The target is a bacterial protein-tyrosine-phosphatase.

Target sequence: MRGTDARKSGGRASGSATDLRSIVFVCWGNICRSPMAERVAEKLAADREMEDLVFTSAATSREEIGAPIDDRAVAVLRRHGYRTGGHAAHQVTRSEIEDAELVLAMEDIHLRKMLAIAPGADNLRLLTDFDPDAAPGSGIDDPWYGPGSGFERTLASIEGAIPGLLAHLDHHA

Starting binder sequence: METEAERERRNREAAELLRRAIALGERGDLTEEEVIELFRAMRQMSDAMGNNGSEEVYALMKRLFELAKALLDELERRR

Computed backbone of the complex, before any changes:
């Protein structure tokens, strides 16, 4: 290992860049569920000193491209101590799917749309696959169409799944 | 602050608009651009409702949202 040489190179972190593990969360619009999952994972991984993971999020659709996190999701994230800024929705690309270690969908329809984009992908899972208390294949419902209180339930579902996801990623590091 | 009567009126008006939008979408002649505008209109209505929507309004929102997603998916497949 040549850790001292990397530090001497200044702003270059070649070993760090090539060792980063990309995890992508995907939902319909990339303004509610997937950015919430991204921010929960970011914080919980940091709390566990898992510093080789990069969390991002994307949409299967295009109608919200450029949009920030939904204000109701922002409110819930803030109440629970998660980061809320610096988000612009984007549509998931084939290369994002193929380059990621795991891509986590919120619902079955997201899986099907991603397989249409990247037919050979074998790294697609439902996020709730990692929640030991979730029914198999259940997913996380879109809170967008309901009252703002539904965003607490969405956050709780995400928080129920992320620890299992991180345990999985730690075991396969 | 909204009175109960004002909230009931707003909910009735929202439900009527949502029923009209659902009927329009069910005709099956919307363009992709029109479906995208439907998402934007639903977002504006959701923002105006906050937590004060009736159970009926939220049920209609769900119906319209699922319909709009299905329409957009079908239009994308046909391209």
């Amino acid at each position: 290992m040549r850790g001292t040489d990397a530090r001497k190179s200044g702003g270059r972190a070649s070993g760090s860049a090539t060792d980063l593990r990309s995890i992508v969360f995907v939902c319909w619009g990339n303004i509610c569920r997937s950015p919430m999952a991204e921010r929960v994972a970011e914080k919980l991984a940091a709390d566990r000193e898992m510093e080789d993971l990069v969390f991002t999020s994307a949409a299967t659709s295009r109608e919200e491209i450029g949009a920030p996190i939904d204000d109701r999701a922002v409110a819930v994230l803030r109440r629970h101590g998660y980061r809320t800024g610096g988000h612009a929705a984007h549509q998931v690309t084939r290369s994002e799917i193929e380059d990621a270690e795991l891509v986590l969908a919120m619902e079955d329809i997201h899986l099907r749309k991603m397989l249409a984009i990247a037919p050979g992908a074998d790294n697609l899972r439902l996020l709730t696959d990692f929640d030991p208390d979730a029914a198999p294949g259940s997913g996380i419902d879109d809170p967008w169409y309901g009252p703002g209180s539904g965003f607490e339930r969405t956050l709780a579902s995400i928080e129920g799944a992320i620890p299992g996801l991180l345990a999985h990623l730690d075991h396969h590091a | 602050m909204e009175t109960e009567a004002e909230r009931e009126r707003r909910n009735r008006e929202a439900a009527e608009l949502l029923r009209r939008a659902i009927a329009l979408g069910e005709r099956g002649d919307l363009t992709e651009e029109e479906v995208i505008e439907l998402f934007r209109a639903m977002r504006q209505m959701s923002d105006a409702m906050g937590n004060n929507g009736s159970e009926e309004v939220y049920a209609l929102m769900k119906r319209l949202f699922e319909l709009a997603k299905a329409l957009l998916d079908e239009l994308e497949r046909r391209r």

All structures and binding effects described here are computed, and none is measured.

Trial 1 introduces R43I and K62E into the starting design, which serves as the current lead. According to the prediction, the pair makes the binder much worse at holding the target. Binder R43, in helix 2, normally rests against target W144, and binder K62, in helix 3, against target Y145. The variant has no reliable bound structure. Long, positively charged side chains may suit these aromatic rings better than a short branched or acidic one, but the two effects cannot be separated.

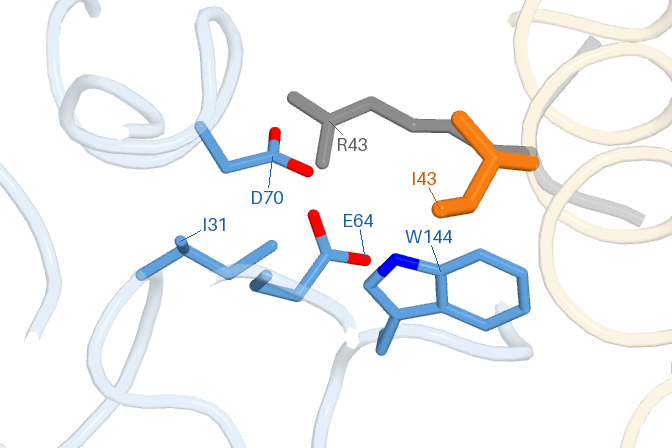
R43I is shown near target E64, D70 and W144, with the variant overlaid on the earlier pose, the old side chain gray, the new one orange and target residues blue. Only one of the repeated predictions is pictured each time, with dashes for its possible hydrogen bonds; the description keeps to bonds found in a majority of the models.

In trial 2, incorporating R43G and R79Y is expected to reduce affinity. Glycine removes the side chain that meets target W144, while tyrosine replaces the binder's terminal arginine, which lies near the like-charged target R62. Again the binder cannot be placed with confidence. Both this trial and the previous one remove R43, which suggests that it matters, although neither changes it alone.

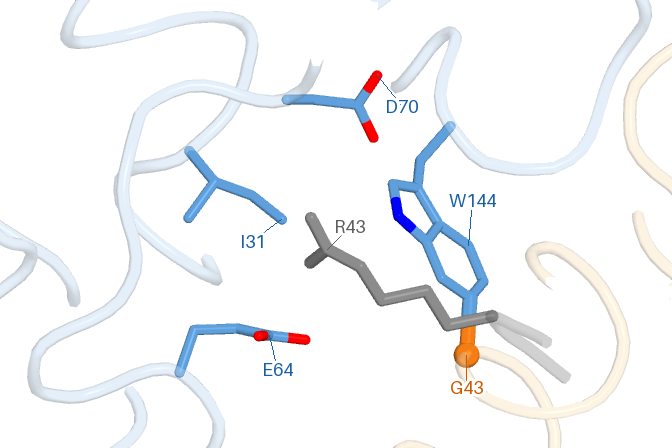
R43G is shown with target E64, D70 and W144.

Trial 3 combines L67V and K69Q in helix 3, and for this binder the pair is predicted to be binding-neutral. Neither leucine nor valine at 67 makes lasting contact with the target. Glutamine at 69 leans on target W28 as lysine does, so that contact apparently needs no positive charge. Binder M61 gains target Y145, binder F65 trades target D142 for W28, and binder E76 loses its salt bridge to target K113. Neither mutation is kept.

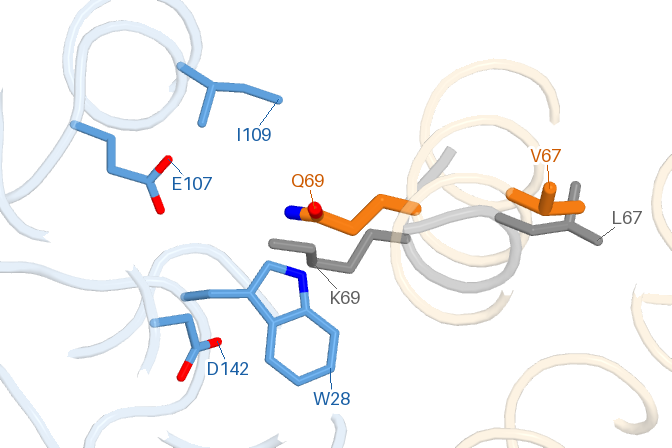
K69Q and L67V are shown with target W28, E107, I109 and D142.

Trial 4 tests F65K, and computed binding strength seems lower than for the current lead. Binder F65, in helix 3, lies against target D142, W144 and Y145. Lysine still reaches the rings and forms a salt bridge with D142, while binder E33 gains one with target R62. Binder K69, however, now sits near the like-charged target R33. A likely reading is that a thin, flexible chain covers the aromatic patch less well than a ring, and that the new charge pairs do not make up the difference.

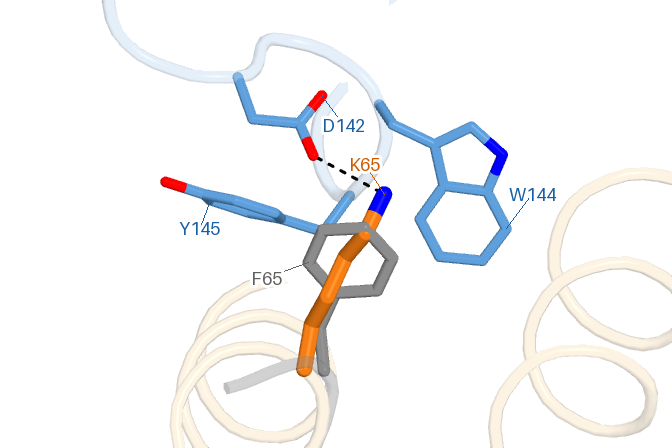
F65K is shown with target D142, W144 and Y145.

In trial 5, the predicted affinity with K69R is essentially unaltered. Arginine keeps the contact with target W28 and forms a salt bridge to target E107, but it also approaches the positive target R33. Attraction and repulsion may roughly cancel. Binder M61 again picks up target Y145, with no evident net benefit, and the starting design remains the current lead.

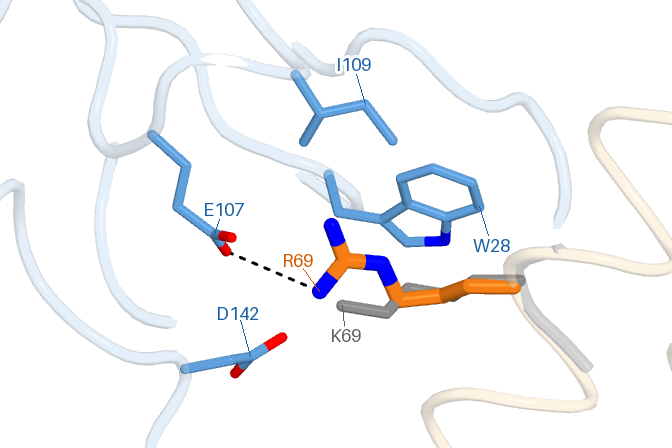
K69R is shown with target W28, E107, I109 and D142.

Trial 6 pairs S46L with K62R, which according to the prediction makes the binder much better at holding the target. Binder S46, in helix 2, forms a hydrogen bond to target R72. Leucine gives this up and settles against target W144, Y145 and G146. Binder R62 lies against target Y145, as the lysine does. Elsewhere, binder M61 gains Y145 and binder E76 loses its salt bridge to target K113.

Burying nonpolar surface often yields more than a hydrogen bond that competes with water, so leucine is a plausible source of the gain, though arginine may contribute. Both mutations pass into the current lead.

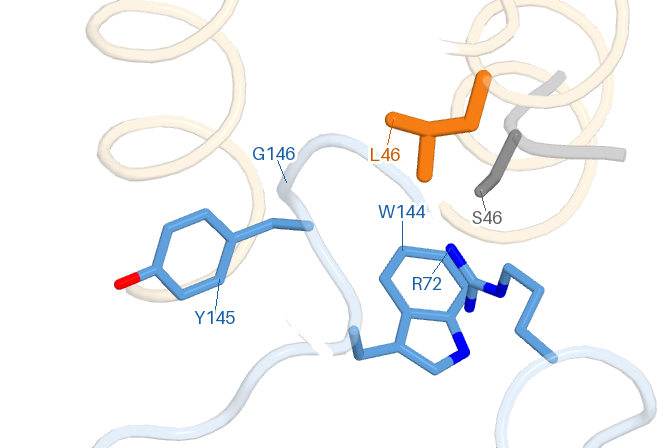
S46L is shown with target R72, W144, Y145 and G146.

In trial 7, incorporating Y58P and L72T is expected to reduce affinity sharply. Both positions are in helix 3, where binder Y58 covers target G146 and P147, and binder L72 touches target W28 and E63. No dependable complex emerges for the variant. Proline removes a broad ring and interrupts helical hydrogen bonding, while threonine offers less nonpolar surface than leucine. Either could contribute.

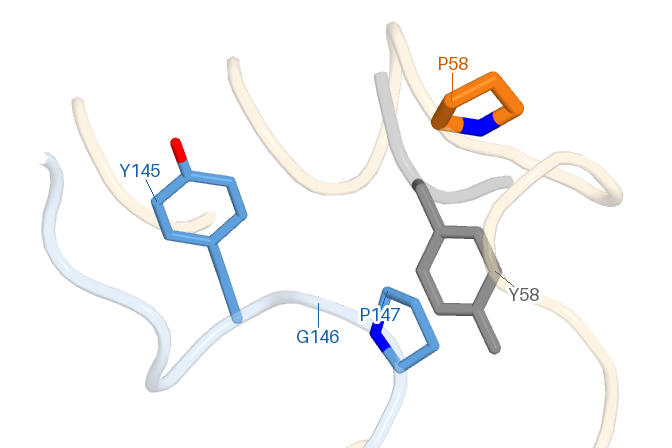
Y58P is shown near target Y145, G146 and P147, with the variant overlaid on the earlier pose.

Trial 8 makes L46A and R79Q, which are predicted to hinder binding severely. Alanine is probably too short to cover target W144, Y145 and G146 as binder L46 does. Glutamine at 79 removes a positive charge near target R62, which by itself would seem harmless. Suspicion therefore falls on position 46, but the variant's placement is too uncertain to show what is lost.

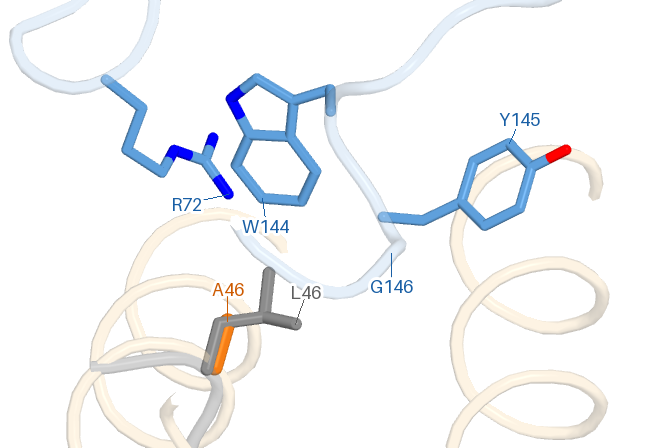
L46A is shown near target R72, W144, Y145 and G146, with the variant overlaid on the earlier pose.

Trial 9 brings in F65T and D73F, and modelled binding strength appears lower than for the current lead. Threonine at 65 retains target Y145 but no longer reaches D142 or W144. Farther along helix 3, phenylalanine at 73 replaces a salt bridge to target K113 with a nonpolar contact. Binder K69 gains a salt bridge to target D142, apparently too little to offset the smaller side chain at 65, the lost charge at 73, or both.

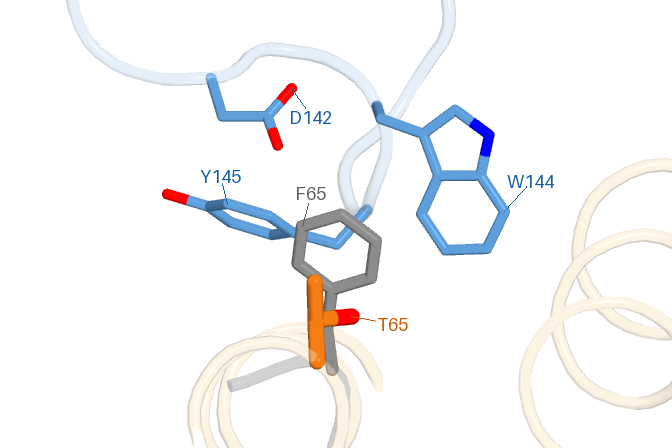
F65T is shown with target D142, W144 and Y145.

In trial 10, the predicted affinity with L46Y and L72Y is badly compromised. Tyrosine at 46 hydrogen-bonds to target R72 and the backbone of G146 and still touches Y145, but it leaves W144. Tyrosine at 72 keeps target W28, reaches S61 and hydrogen-bonds to the backbone of target R62 and E63.

Nearby, binder M42 shifts from target W144 to Y145, and binder R43 switches its salt bridge from target D70 to E64. The bulkier rings may be displacing helix 2 from W144, at a cost that the added hydrogen bonds do not repay.

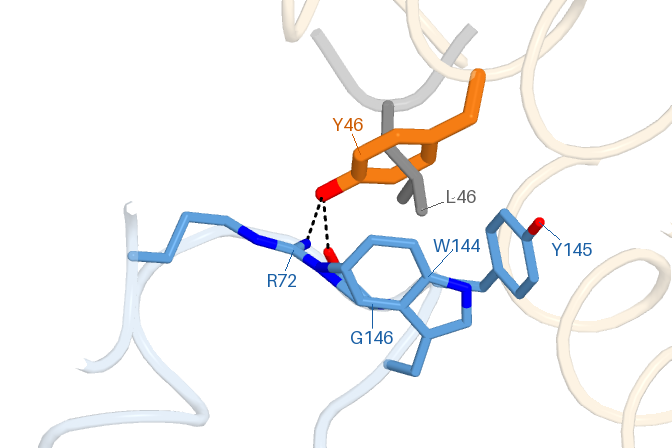
L46Y is shown with target R72, W144, Y145 and G146.

Trial 11 introduces K69H and E76R, which according to the prediction leave the binder no better or worse at holding the target. Histidine at 69 maintains the contact with target W28, although binder L72 loses its own. Near the end of helix 3, binder E76 pairs with target R62 while lying close to the acidic E63. Arginine reverses this, pairing with E63 and lying close to R62. With both charges on offer, the exchange may be about even. Neither mutation is retained.

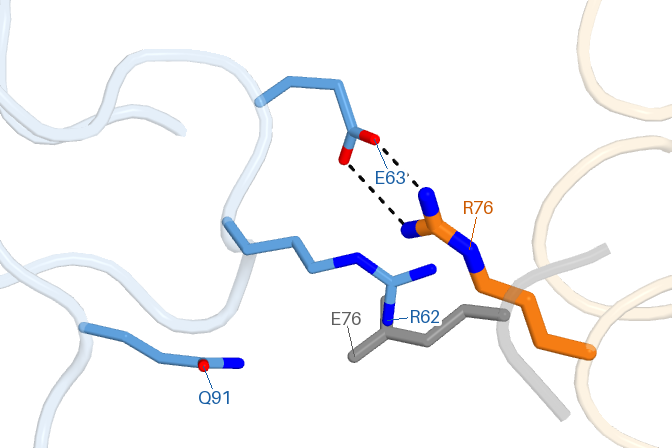
E76R is shown with target R62, E63 and Q91.

In trial 12, incorporating D47N is expected to reduce affinity greatly. Binder position 47, in helix 2, has no persistent target contact as either aspartate or asparagine. Binder F39 gains a contact with target E63, and binder R43 a salt bridge with target E64, but these changes do not explain the result. The negative charge may matter indirectly, perhaps by steadying the helix or its neighboring side chains.

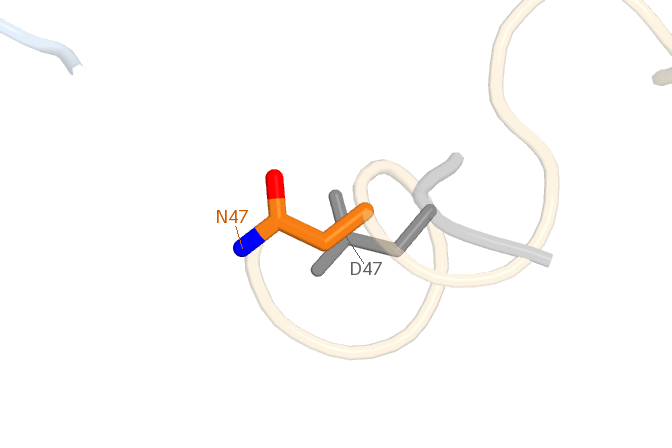
D47N is shown with no target residue near enough to draw.

Trial 13 tests L46I, which is predicted to hinder binding. Isoleucine keeps target W144 but loses Y145 and G146, and binder N51 loses its hydrogen bond to the backbone of target S149. The two side chains are equal in size, but isoleucine branches closer to the backbone. Because this mutation is made alone, it suggests that the site depends on leucine's shape as well as its nonpolar character.

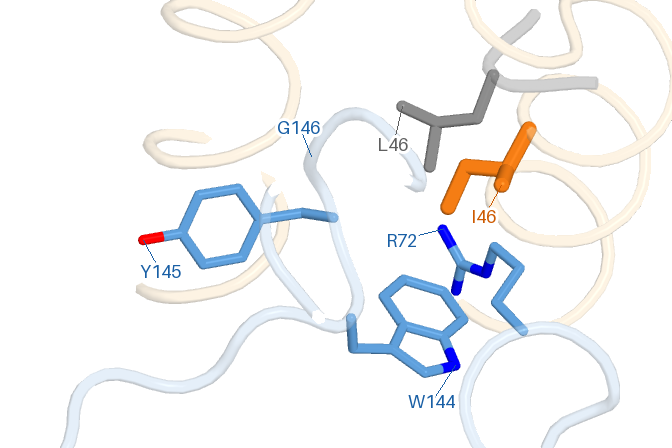
L46I is shown with target R72, W144, Y145 and G146.

Trial 14 combines I36A and F65Q, and computed binding strength seems far lower than for the current lead. Binder I36, in helix 2, only grazes target E63, whereas binder F65 lies against target D142, W144 and Y145. The variant gives no trustworthy docked arrangement. Losing the ring is the likelier cause, in line with F65K, although trimming position 36 may add to the damage.

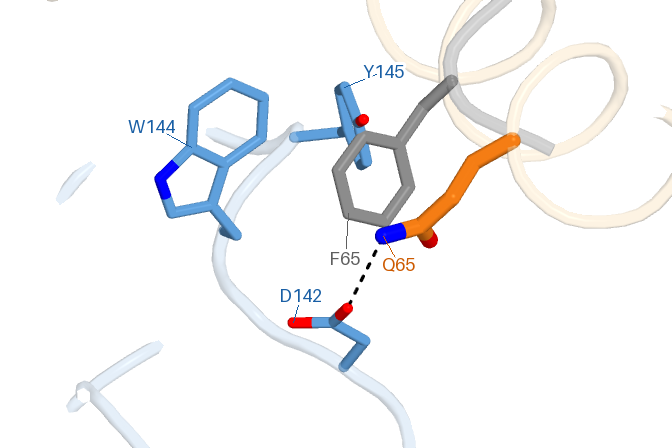
F65Q is shown with target D142, W144 and Y145.

In trial 15, the predicted affinity with N51D is improved. Binder position 51 lies in the loop between helices 2 and 3. Both asparagine and aspartate touch target P147 and hydrogen-bond to the backbone of G148 and S149, so the contacts alone do not account for the gain. Those last residues begin a target helix, where free backbone NH groups commonly favor a negative charge, and aspartate may be the better partner for that reason. N51D joins the current lead.

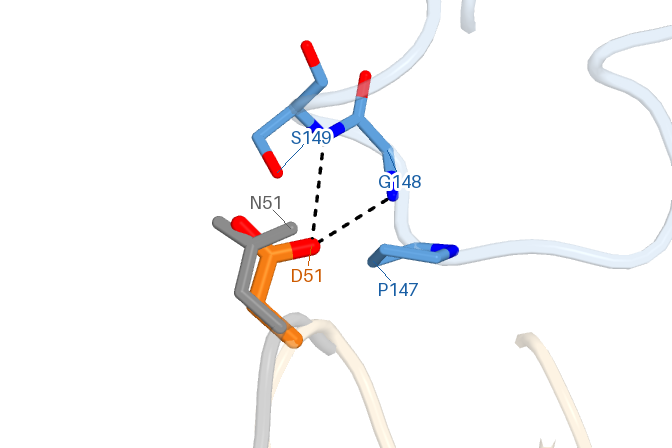
N51D is shown with target P147, G148 and S149.

Trial 16 pairs K69F with E76R, which according to the prediction makes the binder much worse at holding the target. In the current lead, binder K69 touches target W28 and forms a salt bridge with D142, despite lying near R33. Phenylalanine gives up that bridge and contacts target W28, I109 and K113, while binder L72 loses W28.

Binder E76 only brushes target R62 and Q91, whereas arginine pairs with E63 and presses against the like-charged R62. Since E76R is tolerated in trial 11, the large nonpolar ring at 69 is the more likely culprit, though the lead has changed in between.

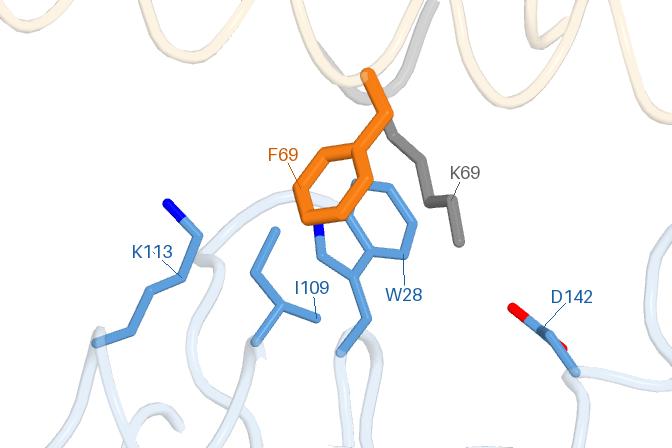
K69F is shown with target W28, I109, K113 and D142.

In trial 17, incorporating L72I is not expected to alter affinity appreciably. Isoleucine meets target W28 and E63 just as binder L72 does. The same substitution is harmful at position 46, so position 72 appears less particular about where the side chain branches. The current lead keeps its leucine.

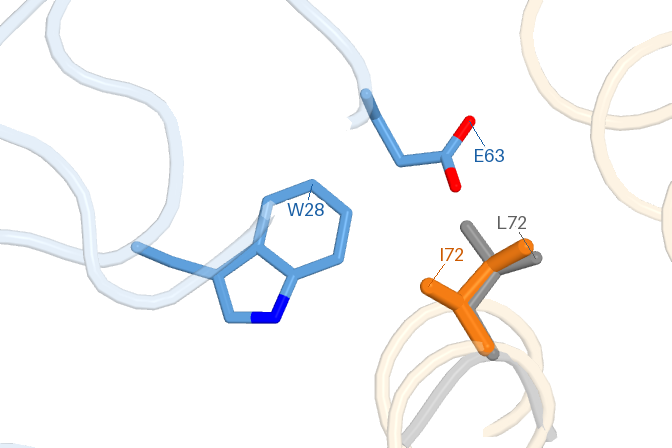
L72I is shown with target W28 and E63.

Trial 18 makes F65Y and L75H, both in helix 3, and the pair is predicted to help binding. Tyrosine at 65 preserves the ring contacts with target D142, W144 and Y145 and adds a hydrogen bond to D142. Binder K69 also ceases to lie close to target R33. Position 75 has no sustained target contact before or after. Adding a polar bond while keeping the ring is the likeliest explanation, although an indirect effect of histidine cannot be excluded. Both mutations are kept.

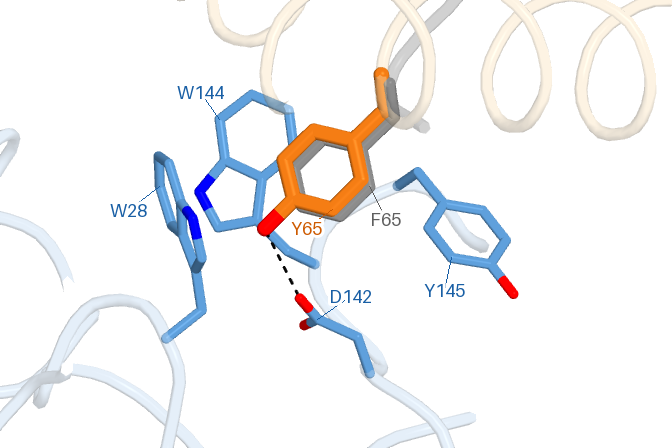
F65Y is shown with target W28, D142, W144 and Y145.

The best design overall carries S46L, N51D, K62R, F65Y and L75H. It is predicted to bind far better than the starting design, and its interface is modelled with confidence.

Final binder sequence: METEAERERRNREAAELLRRAIALGERGDLTEEEVIELFRAMRQMLDAMGDNGSEEVYALMRRLYELAKALLDEHERRR

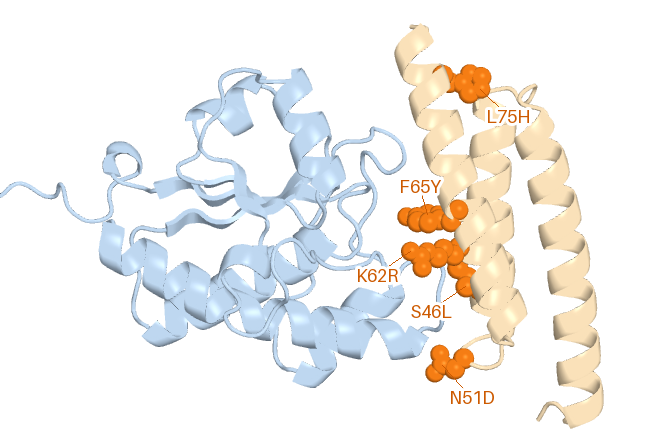
The final complex is shown with the target pale blue, the binder pale orange and the side chains that differ from the start as orange spheres.

The predictions favor a binder that closely covers the target loop from D142 to P147, especially W144 and Y145. Binder position 46 does best with leucine, and position 65 with an aromatic ring, probably tyrosine for its hydrogen bond to target D142. Around them, binder M42 and R43 meet target W144, binder M61 and R62 meet Y145, and binder Y58 covers G146 and P147. Binder R43 also pairs with target D70. Aspartate is preferred at binder position 51, facing the backbone of target G148 and S149, and at 47, for reasons the contacts do not reveal.

The rest of the interface appears more tolerant. Beside target W28, binder position 69 accepts several polar or basic side chains, and position 72 accepts leucine or isoleucine. Binder E32 and D73 supply salt bridges to target R62 and K113, respectively.

The predictions argue against isoleucine at binder position 46, losing the ring at 65 and neutralizing D47. With less certainty, because these changes come in pairs, they also disfavor alanine or tyrosine at 46, removing R43, an acid at 62, proline at 58, threonine or tyrosine at 72, and phenylalanine at 69 or 73. New hydrogen bonds and salt bridges seem to help only when the close fit around target W144 and Y145 is preserved.